# Editing a minibinder against the Cdc24 DH domain

The target is the DH domain of cell division control protein 24 from Saccharomyces cerevisiae.

Target sequence: EYVKIIKEFVATERKYVHDLEILDKYRQQLLDSNLITSEELYMLFPNLGDAIDFQRRFLISLEINALVEPSKQRIGALFMHSKHFFKLYEPWSIGQNAAIEFLSSTLHKMRVDESQRFIINNKLELQSFLYKPVQRLCRYPLLVKELLAESSDDNNTKELEAALDISKNIARSINEN

Starting binder sequence: SDKEILEKLLELVRYFAKRYNPKKTKEDAREDLEFVELTYGKRSKEFLEEYERRTLEIIKEKQ

Computed backbone of the complex, before any changes:
């Protein structure tokens, strides 16, 4: 069960990184199109490049943890050492409502529904991608809680308890504007 | 083992090579190592230097 939870964590983290990369390709397409200013793109996708870089490193560490037996894994330590990097998402949480309102009010100017050459080609799909950081960060405490419930090593349990606290604070922070 | 971890790390670099732009640098590879070291503590110096070297070779060859 612990091993199955780790495999789910890795698989879903890979998916999240991939989804962020799709969103970044869309951001670049918008920039190249001249339909949106660079200031407006930052409002829609704050810190996206740095978030991708961080999440790739987070994924690498997670993959390495999955290679060793559960008694030697240090998932909790990963959260303890990463907690300050999650501050990259603060502008997402602060500006998300404004980004959604901007998108709703200017979508016809962007012509998103007419341009099938964009990697994201309709409003509902774009809104779905804009919610993915919130969805992912809110998933982390659920995954950590499942790992903690299956943990039998005293040191791993202590690190996972700290990680549960950290991941809950991360999830709370991105939900609060 | 260290060898298995190194091969998995190289697999991940190859996986991300389609997504990495040519700007991945020696400093970026060292940051990857830093995340690994923070999680597992230090590994032998030779292993970590080999990871850095082979990672940069893979990325350079994909340019």
């Amino acid at each position: 069960e612990y091993v199955k939870i780790i495999k789910e964590f890795v698989a879903t983290e890979r998916k999240y990184v991939h989804d962020l990369e799709i969103l970044d390709k869309y951001r670049q397409q918008l920039l190249d199109s001249n339909l949106i200013t660079s200031e407006e793109l930052y409002m829609l996708f704050p810190n996206l490049g740095d978030a991708i870089d961080f999440q790739r490193r987070f994924l690498i560490s997670l993959e390495i943890n999955a290679l060793v037996e559960p008694s030697k894994q240090r998932i909790g330590a990963l959260f303890m050492h990463s907690k300050h990097f999650f501050k990259l998402y603060e502008p997402w949480s602060i500006g998300q409502n404004a980004a959604i309102e901007f998108l709703s009010s200017t979508l016809h100017k962007m012509r998103v529904d007419e341009s099938q050459r964009f990697i994201i080609n309709n409003k509902l799909e774009l809104q779905s991608f804009l919610y993915k950081p919130v969805q992912r960060l809110c998933r982390y405490p659920l995954l950590v809680k499942e790992l903690l419930a299956e943990s039998s090593d005293d040191n791993n349990t202590k690190e996972l308890e700290a990680a549960l606290d950290i991941s809950k604070n991360i999830a709370r922070s991105i939900n609060e504007n | 083992s260290d060898k298995e971890i190194l091969e998995k790390l190289l697999e991940l670099v190859r996986y991300f090579a389609k997504r990495y732009n040519p700007k991945k640098t020696k400093e970026d590879a060292r940051e990857d190592l830093e995340f690994v070291e923070l999680t597992y503590g230090k590994r032998s110096k030779e292993f970590l230097e080999e990871y850095e070297r082979r990672t940069l070779e893979i990325i350079k060859e994909k340019q």

All structures and outcomes here are computed rather than measured, and real binding may differ.

## F16Y and Y40N

Q: Binder F16, in helix 1, rests on the target's V17, R56 and L59, and Y40, in helix 2, on its I64, N65 and V68. What do F16Y and Y40N do together?

A: The mutant scores about level with its parent, the starting design, which stays. In a shifted pose, Y16 grazes target R57, while N40 meets target I64 and hydrogen-bonds to N65. Gains and losses may cancel.

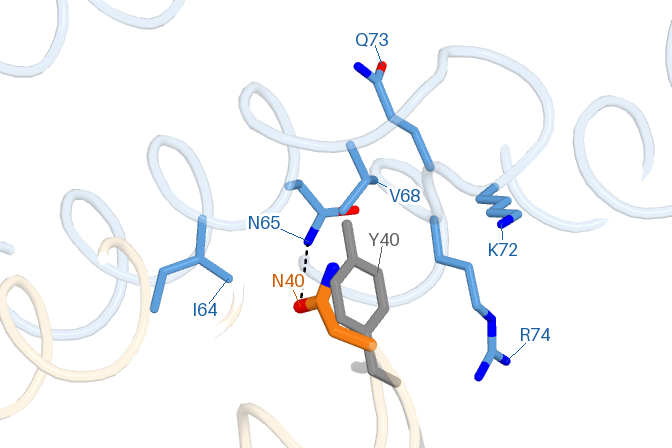
Y40N near target I64, N65 and V68, with the old side chain gray, the new one orange and target residues blue. In every panel, a dashed line is a polar contact in that particular model; a bond that most other predictions lack is treated as absent in the text.

## K8W

Q: Binder K8, in helix 1, forms a salt bridge with target E63 and touches L67, but lies near the target's positive R14. How does K8W fare?

A: It is predicted to bind far worse and is dropped. No reliable pose emerges, so the lost charge pair and added bulk are only possible causes.

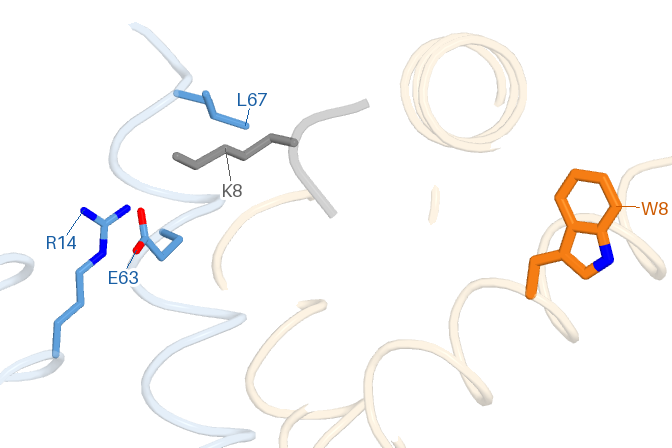
K8W laid onto the parent's pose, beside target R14, E63 and L67.

## F16V

Q: F16V replaces the binder ring lying against target V17, R56 and L59 with a short, branched side chain. What follows?

A: The modelled interaction gets weaker, so the parent stays. The binder's placement becomes uncertain. Valine may give up the ring's surface without offering a polar interaction in return.

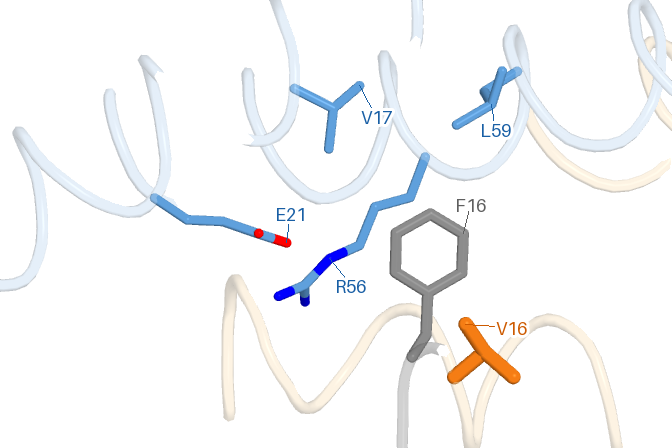
F16V laid onto the parent's pose, near target V17, R56 and L59.

## F16D

Q: What if F16D trades the same ring, and its contacts with target V17, R56 and L59, for a small acid?

A: The mutant scores above the parent and replaces it. The binder shifts: D16 pairs with target R57, binder K8 gains target I60 and I64, and binder R19 loses its bridge to target E21. The new charge pair probably favors this pose.

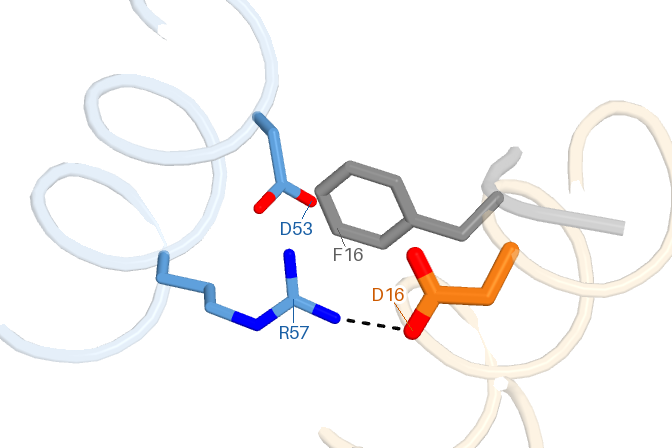
F16D near target D53 and R57, with the old binder laid onto the new pose.

## K8S and Y40D

Q: Binder K8 now lies across target I60 and I64 and pairs with E63. Binder Y40 contacts target I64, V68 and R74 and hydrogen-bonds to N65. What comes of K8S with Y40D?

A: The pair is predicted to destabilize the complex greatly and is discarded. No dependable pose is found. Both edits shorten side chains covering target I64, a plausible cost, but their effects cannot be separated.

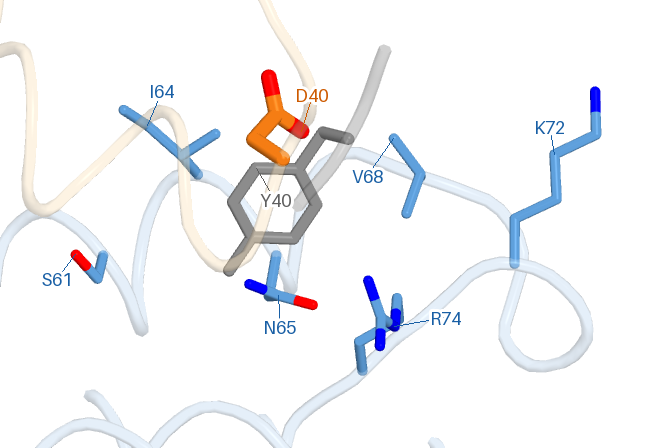
Y40D among target I64, N65, V68 and R74.

## E11V and Y15E

Q: In binder helix 1, E11 bridges to target R56 and touches I60, near the like-charged E63. Binder Y15 leans on target D53 and R56. How do E11V and Y15E compare?

A: They score below the parent, which is kept. V11 has no lasting contact, and E15 takes over the bridge to target R56. Moving the charge seemingly fails to repay the lost packing.

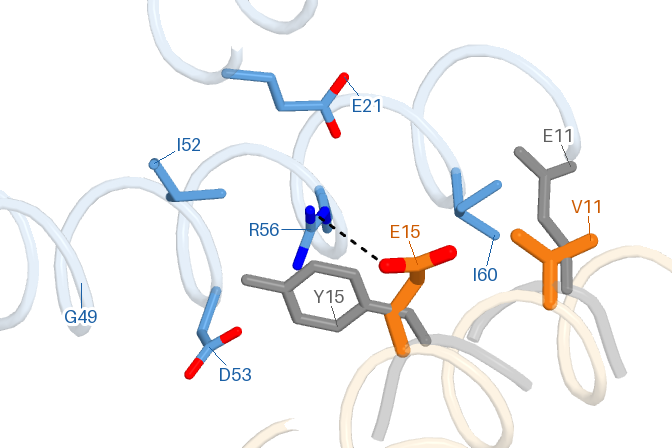
Y15E and E11V near target D53, R56 and I60.

## D28V and L38K

Q: In binder helix 2, D28 forms a salt bridge with target R57, and L38 brushes target R74. What happens with D28V and L38K?

A: The mutant is predicted to bind far better and becomes the parent. V28 and K38 only graze those same arginines. Elsewhere, binder I5 gains target L67, binder Y15 hydrogen-bonds to target R56, and binder R19 meets target D53, while binder E11 loses its salt bridge. The local contacts do not explain the gain, and neither edit can claim it alone.

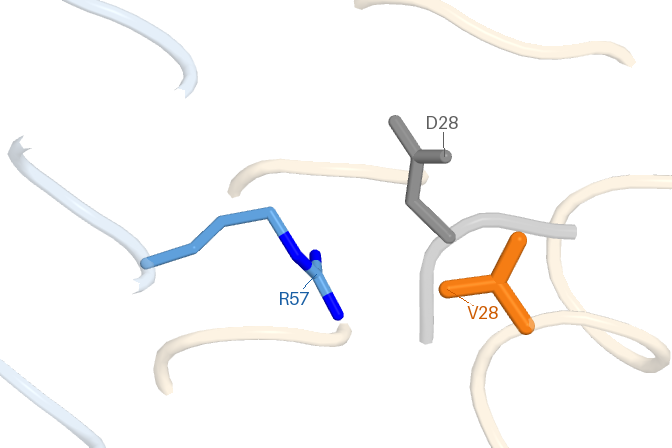
D28V beside target R57.

## F35V

Q: Binder F35, in helix 2, now sits against target L78 and H81. What is the effect of F35V?

A: The edit is predicted to destabilize the complex, so F35 stays. V35 keeps no consistent contact with the target and is probably too short to reach this patch.

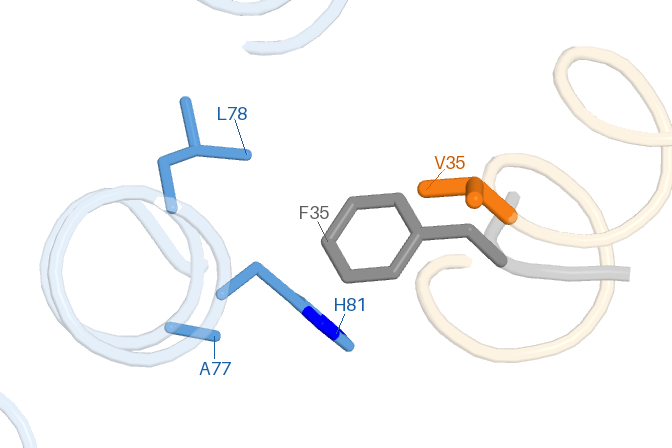
F35V near target A77, L78 and H81.

## D2K and D16F

Q: Binder D2, early in helix 1, has no regular partner, while D16 pairs with target R57. What if D2K accompanies D16F, which restores the original ring?

A: The modelled interaction gets stronger, and both edits carry forward. K2 also lacks a partner. F16 now lies on target D53 and R57, and binder Y20 gains a hydrogen bond to target D53. The ring's value may depend on the pose, although D2K could also contribute.

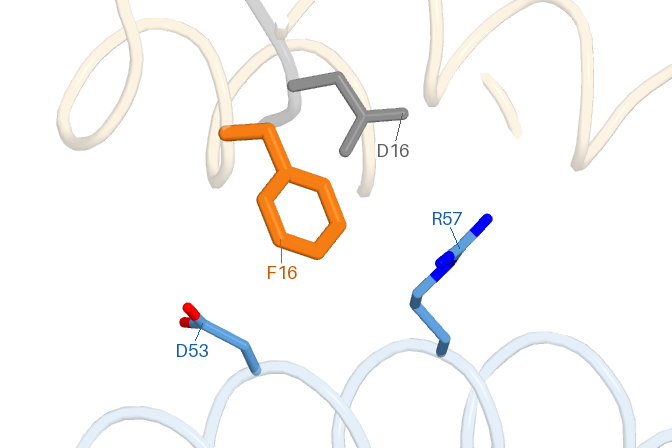
D16F beside target D53 and R57.

## L12W

Q: Binder L12, midway along helix 1, nestles among target R56, R57 and I60. How does the larger side chain of L12W do?

A: It scores far below the parent and is dropped. W12 reaches target L59 and hydrogen-bonds to E63, but the binder moves: its E4 leaves target L67, and its K8 leaves target I60 and I64. The bulky ring likely displaces the helix.

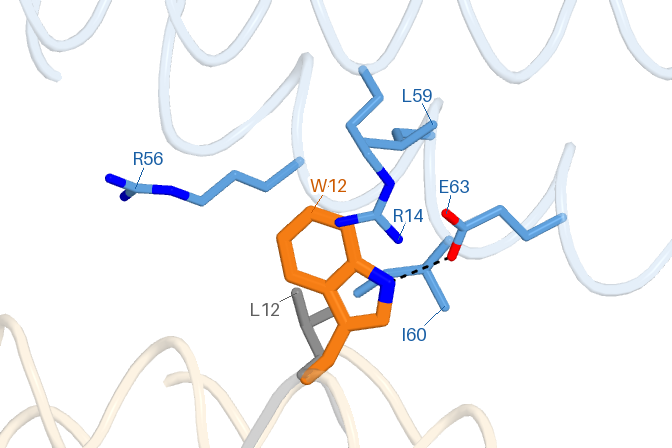
L12W near target R56, L59, I60 and E63, with the old binder laid onto the new pose.

## Y15I

Q: Binder Y15 covers target D53 and R56 and hydrogen-bonds to that aspartate. What does Y15I change?

A: The mutant is predicted to bind worse and is set aside. I15 retains only target R56, suggesting that tyrosine's reach and hydroxyl help engage target D53.

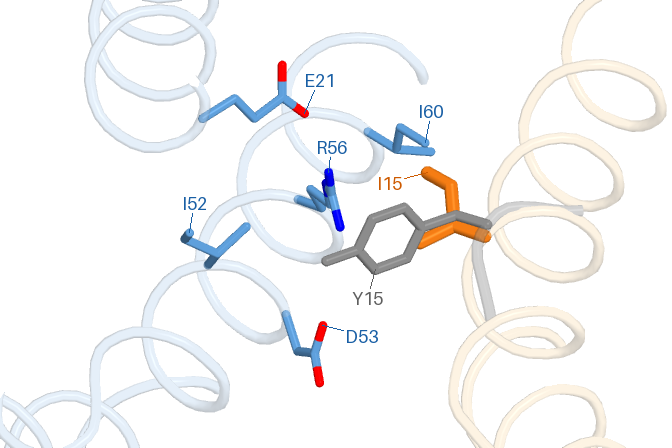
Y15I near target I52, D53 and R56.

## Y15F and F16Y

Q: Binder Y15 hydrogen-bonds to target D53, and F16 rests on target D53 and R57. What if Y15F and F16Y move the hydroxyl from one ring to the next?

A: The modelled interaction weakens, and the parent stands. F15 adds target I52 but loses the hydrogen bond, while Y16 bonds to target R57 and leaves D53. A looser hold on that aspartate, through either edit, may be the cause.

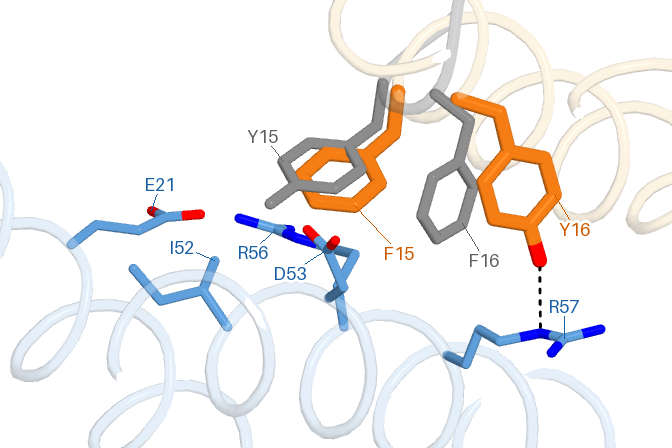
Y15F and F16Y among target I52, D53, R56 and R57.

## Y20F and V28G

Q: Y20, in the binder's loop, hydrogen-bonds to target D53, and binder V28 now rests against target R57. Where do Y20F and V28G lead?

A: This mutant is predicted to bind far worse, so neither edit is kept. F20 touches target R56 instead, G28 hardly reaches target R57, and binder E31 loses its bridge to R57. The missing hydroxyl and glycine's tendency to loosen helices could both matter.

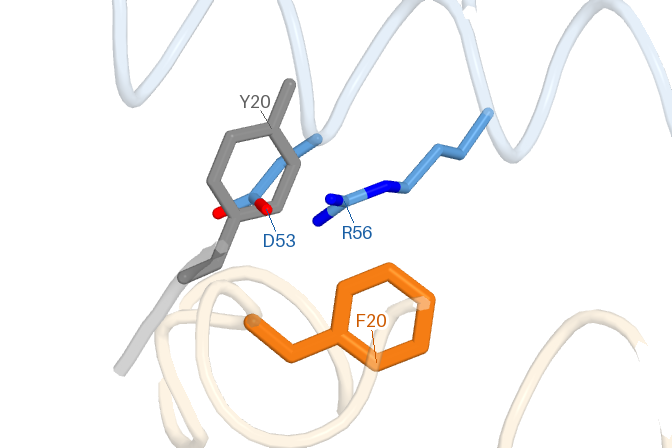
Y20F near target D53 and R56, with the old binder laid onto the new pose.

## E4Y

Q: Binder E4, near the start of helix 1, touches the hydrophobic target residue L67. How does E4Y rank?

A: It scores below the parent, so E4 remains. Y4 still touches target L67, and binder Y40 gains target R74. These contacts leave the decline unexplained.

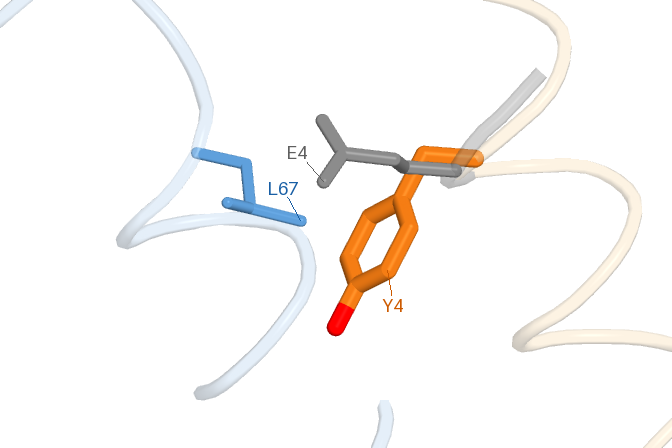
E4Y beside target L67.

## R19Y and F35L

Q: Binder R19, ending helix 1, forms a salt bridge with target D53, while F35 covers target L78 and H81. What results from R19Y with F35L?

A: The modelled interaction is about unchanged, and the parent is retained. Y19 has no stable contact, but binder Y20 settles against target D53, perhaps compensating. L35 keeps both of the ring's partners, so leucine seems to have the reach that valine lacks.

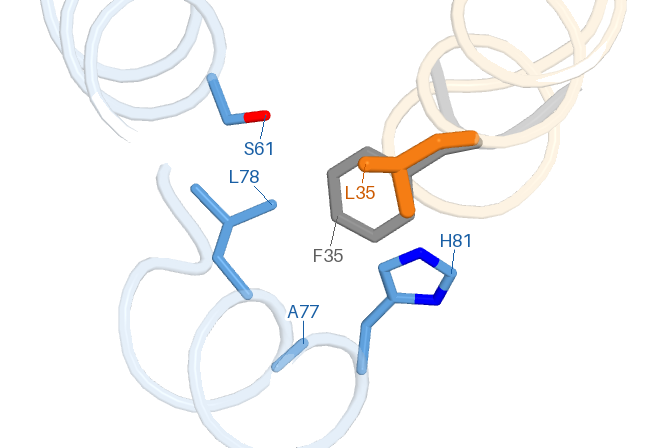
F35L near target S61, A77, L78 and H81.

## D32W and F35Q

Q: In binder helix 2, D32 pairs with target R57, a turn away from F35 on target L78 and H81. What do D32W and F35Q bring?

A: They are predicted to destabilize the complex greatly and are dropped. W32 spreads over target R57, I60 and S61, while Q35 loses the ring's partners. Binder F16 and E31 also let go of target R57. Disruption at either site could account for the fall.

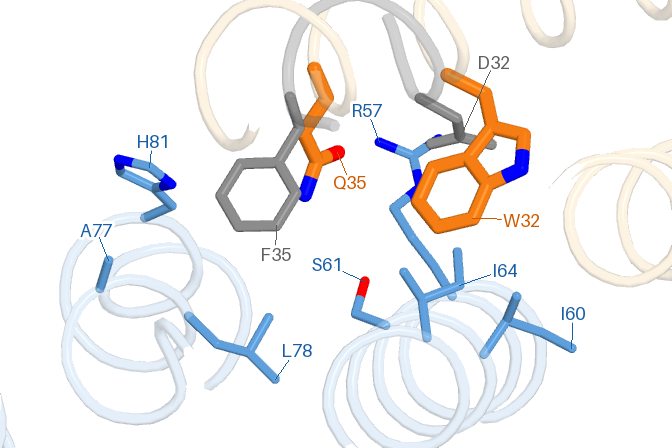
D32W and F35Q among target R57, I60, S61, L78 and H81.

## The final design and what the target favors

The best design is the mutant made by D2K and D16F. It differs from the start by D2K, D28V and L38K, scores far above it, and has a confidently predicted interface.

Final binder sequence: SKKEILEKLLELVRYFAKRYNPKKTKEVAREDLEFVEKTYGKRSKEFLEEYERRTLEIIKEKQ

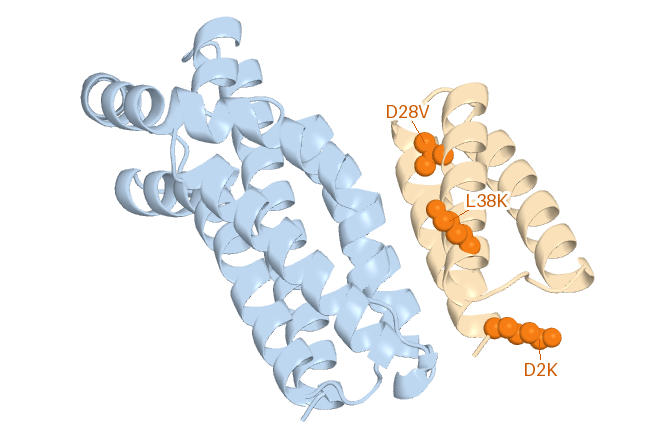
The whole final complex, with the target pale blue, the binder pale orange and side chains that differ from the start as orange spheres.

The predictions favor a binder that surrounds the target's charged D53, R56 and R57 with rings and complementary polar groups. Binder Y15 and Y20 hydrogen-bond to target D53, binder E31 and D32 pair with target R57, and binder F16 lies against both. Position 16 depends on context, with aspartate or phenylalanine favored in different parents. Binder V28 and K38 are favored as a pair, for unclear reasons.

Along target I60, E63 and I64, the models prefer leucine at binder position 12 and a long, positive lysine at 8, with binder I5, L9 and Y40 also covering I64. Target L78 and H81 appear to need a hydrophobic side chain at binder position 35 with the reach of phenylalanine or leucine.

The predictions argue against tryptophan at binder positions 8 and 12, valine at 16 and 35, isoleucine at 15 and tyrosine at 4. They also disfavor paired edits that remove the binder's hydrogen bonds to target D53 or both of its salt bridges to target R57.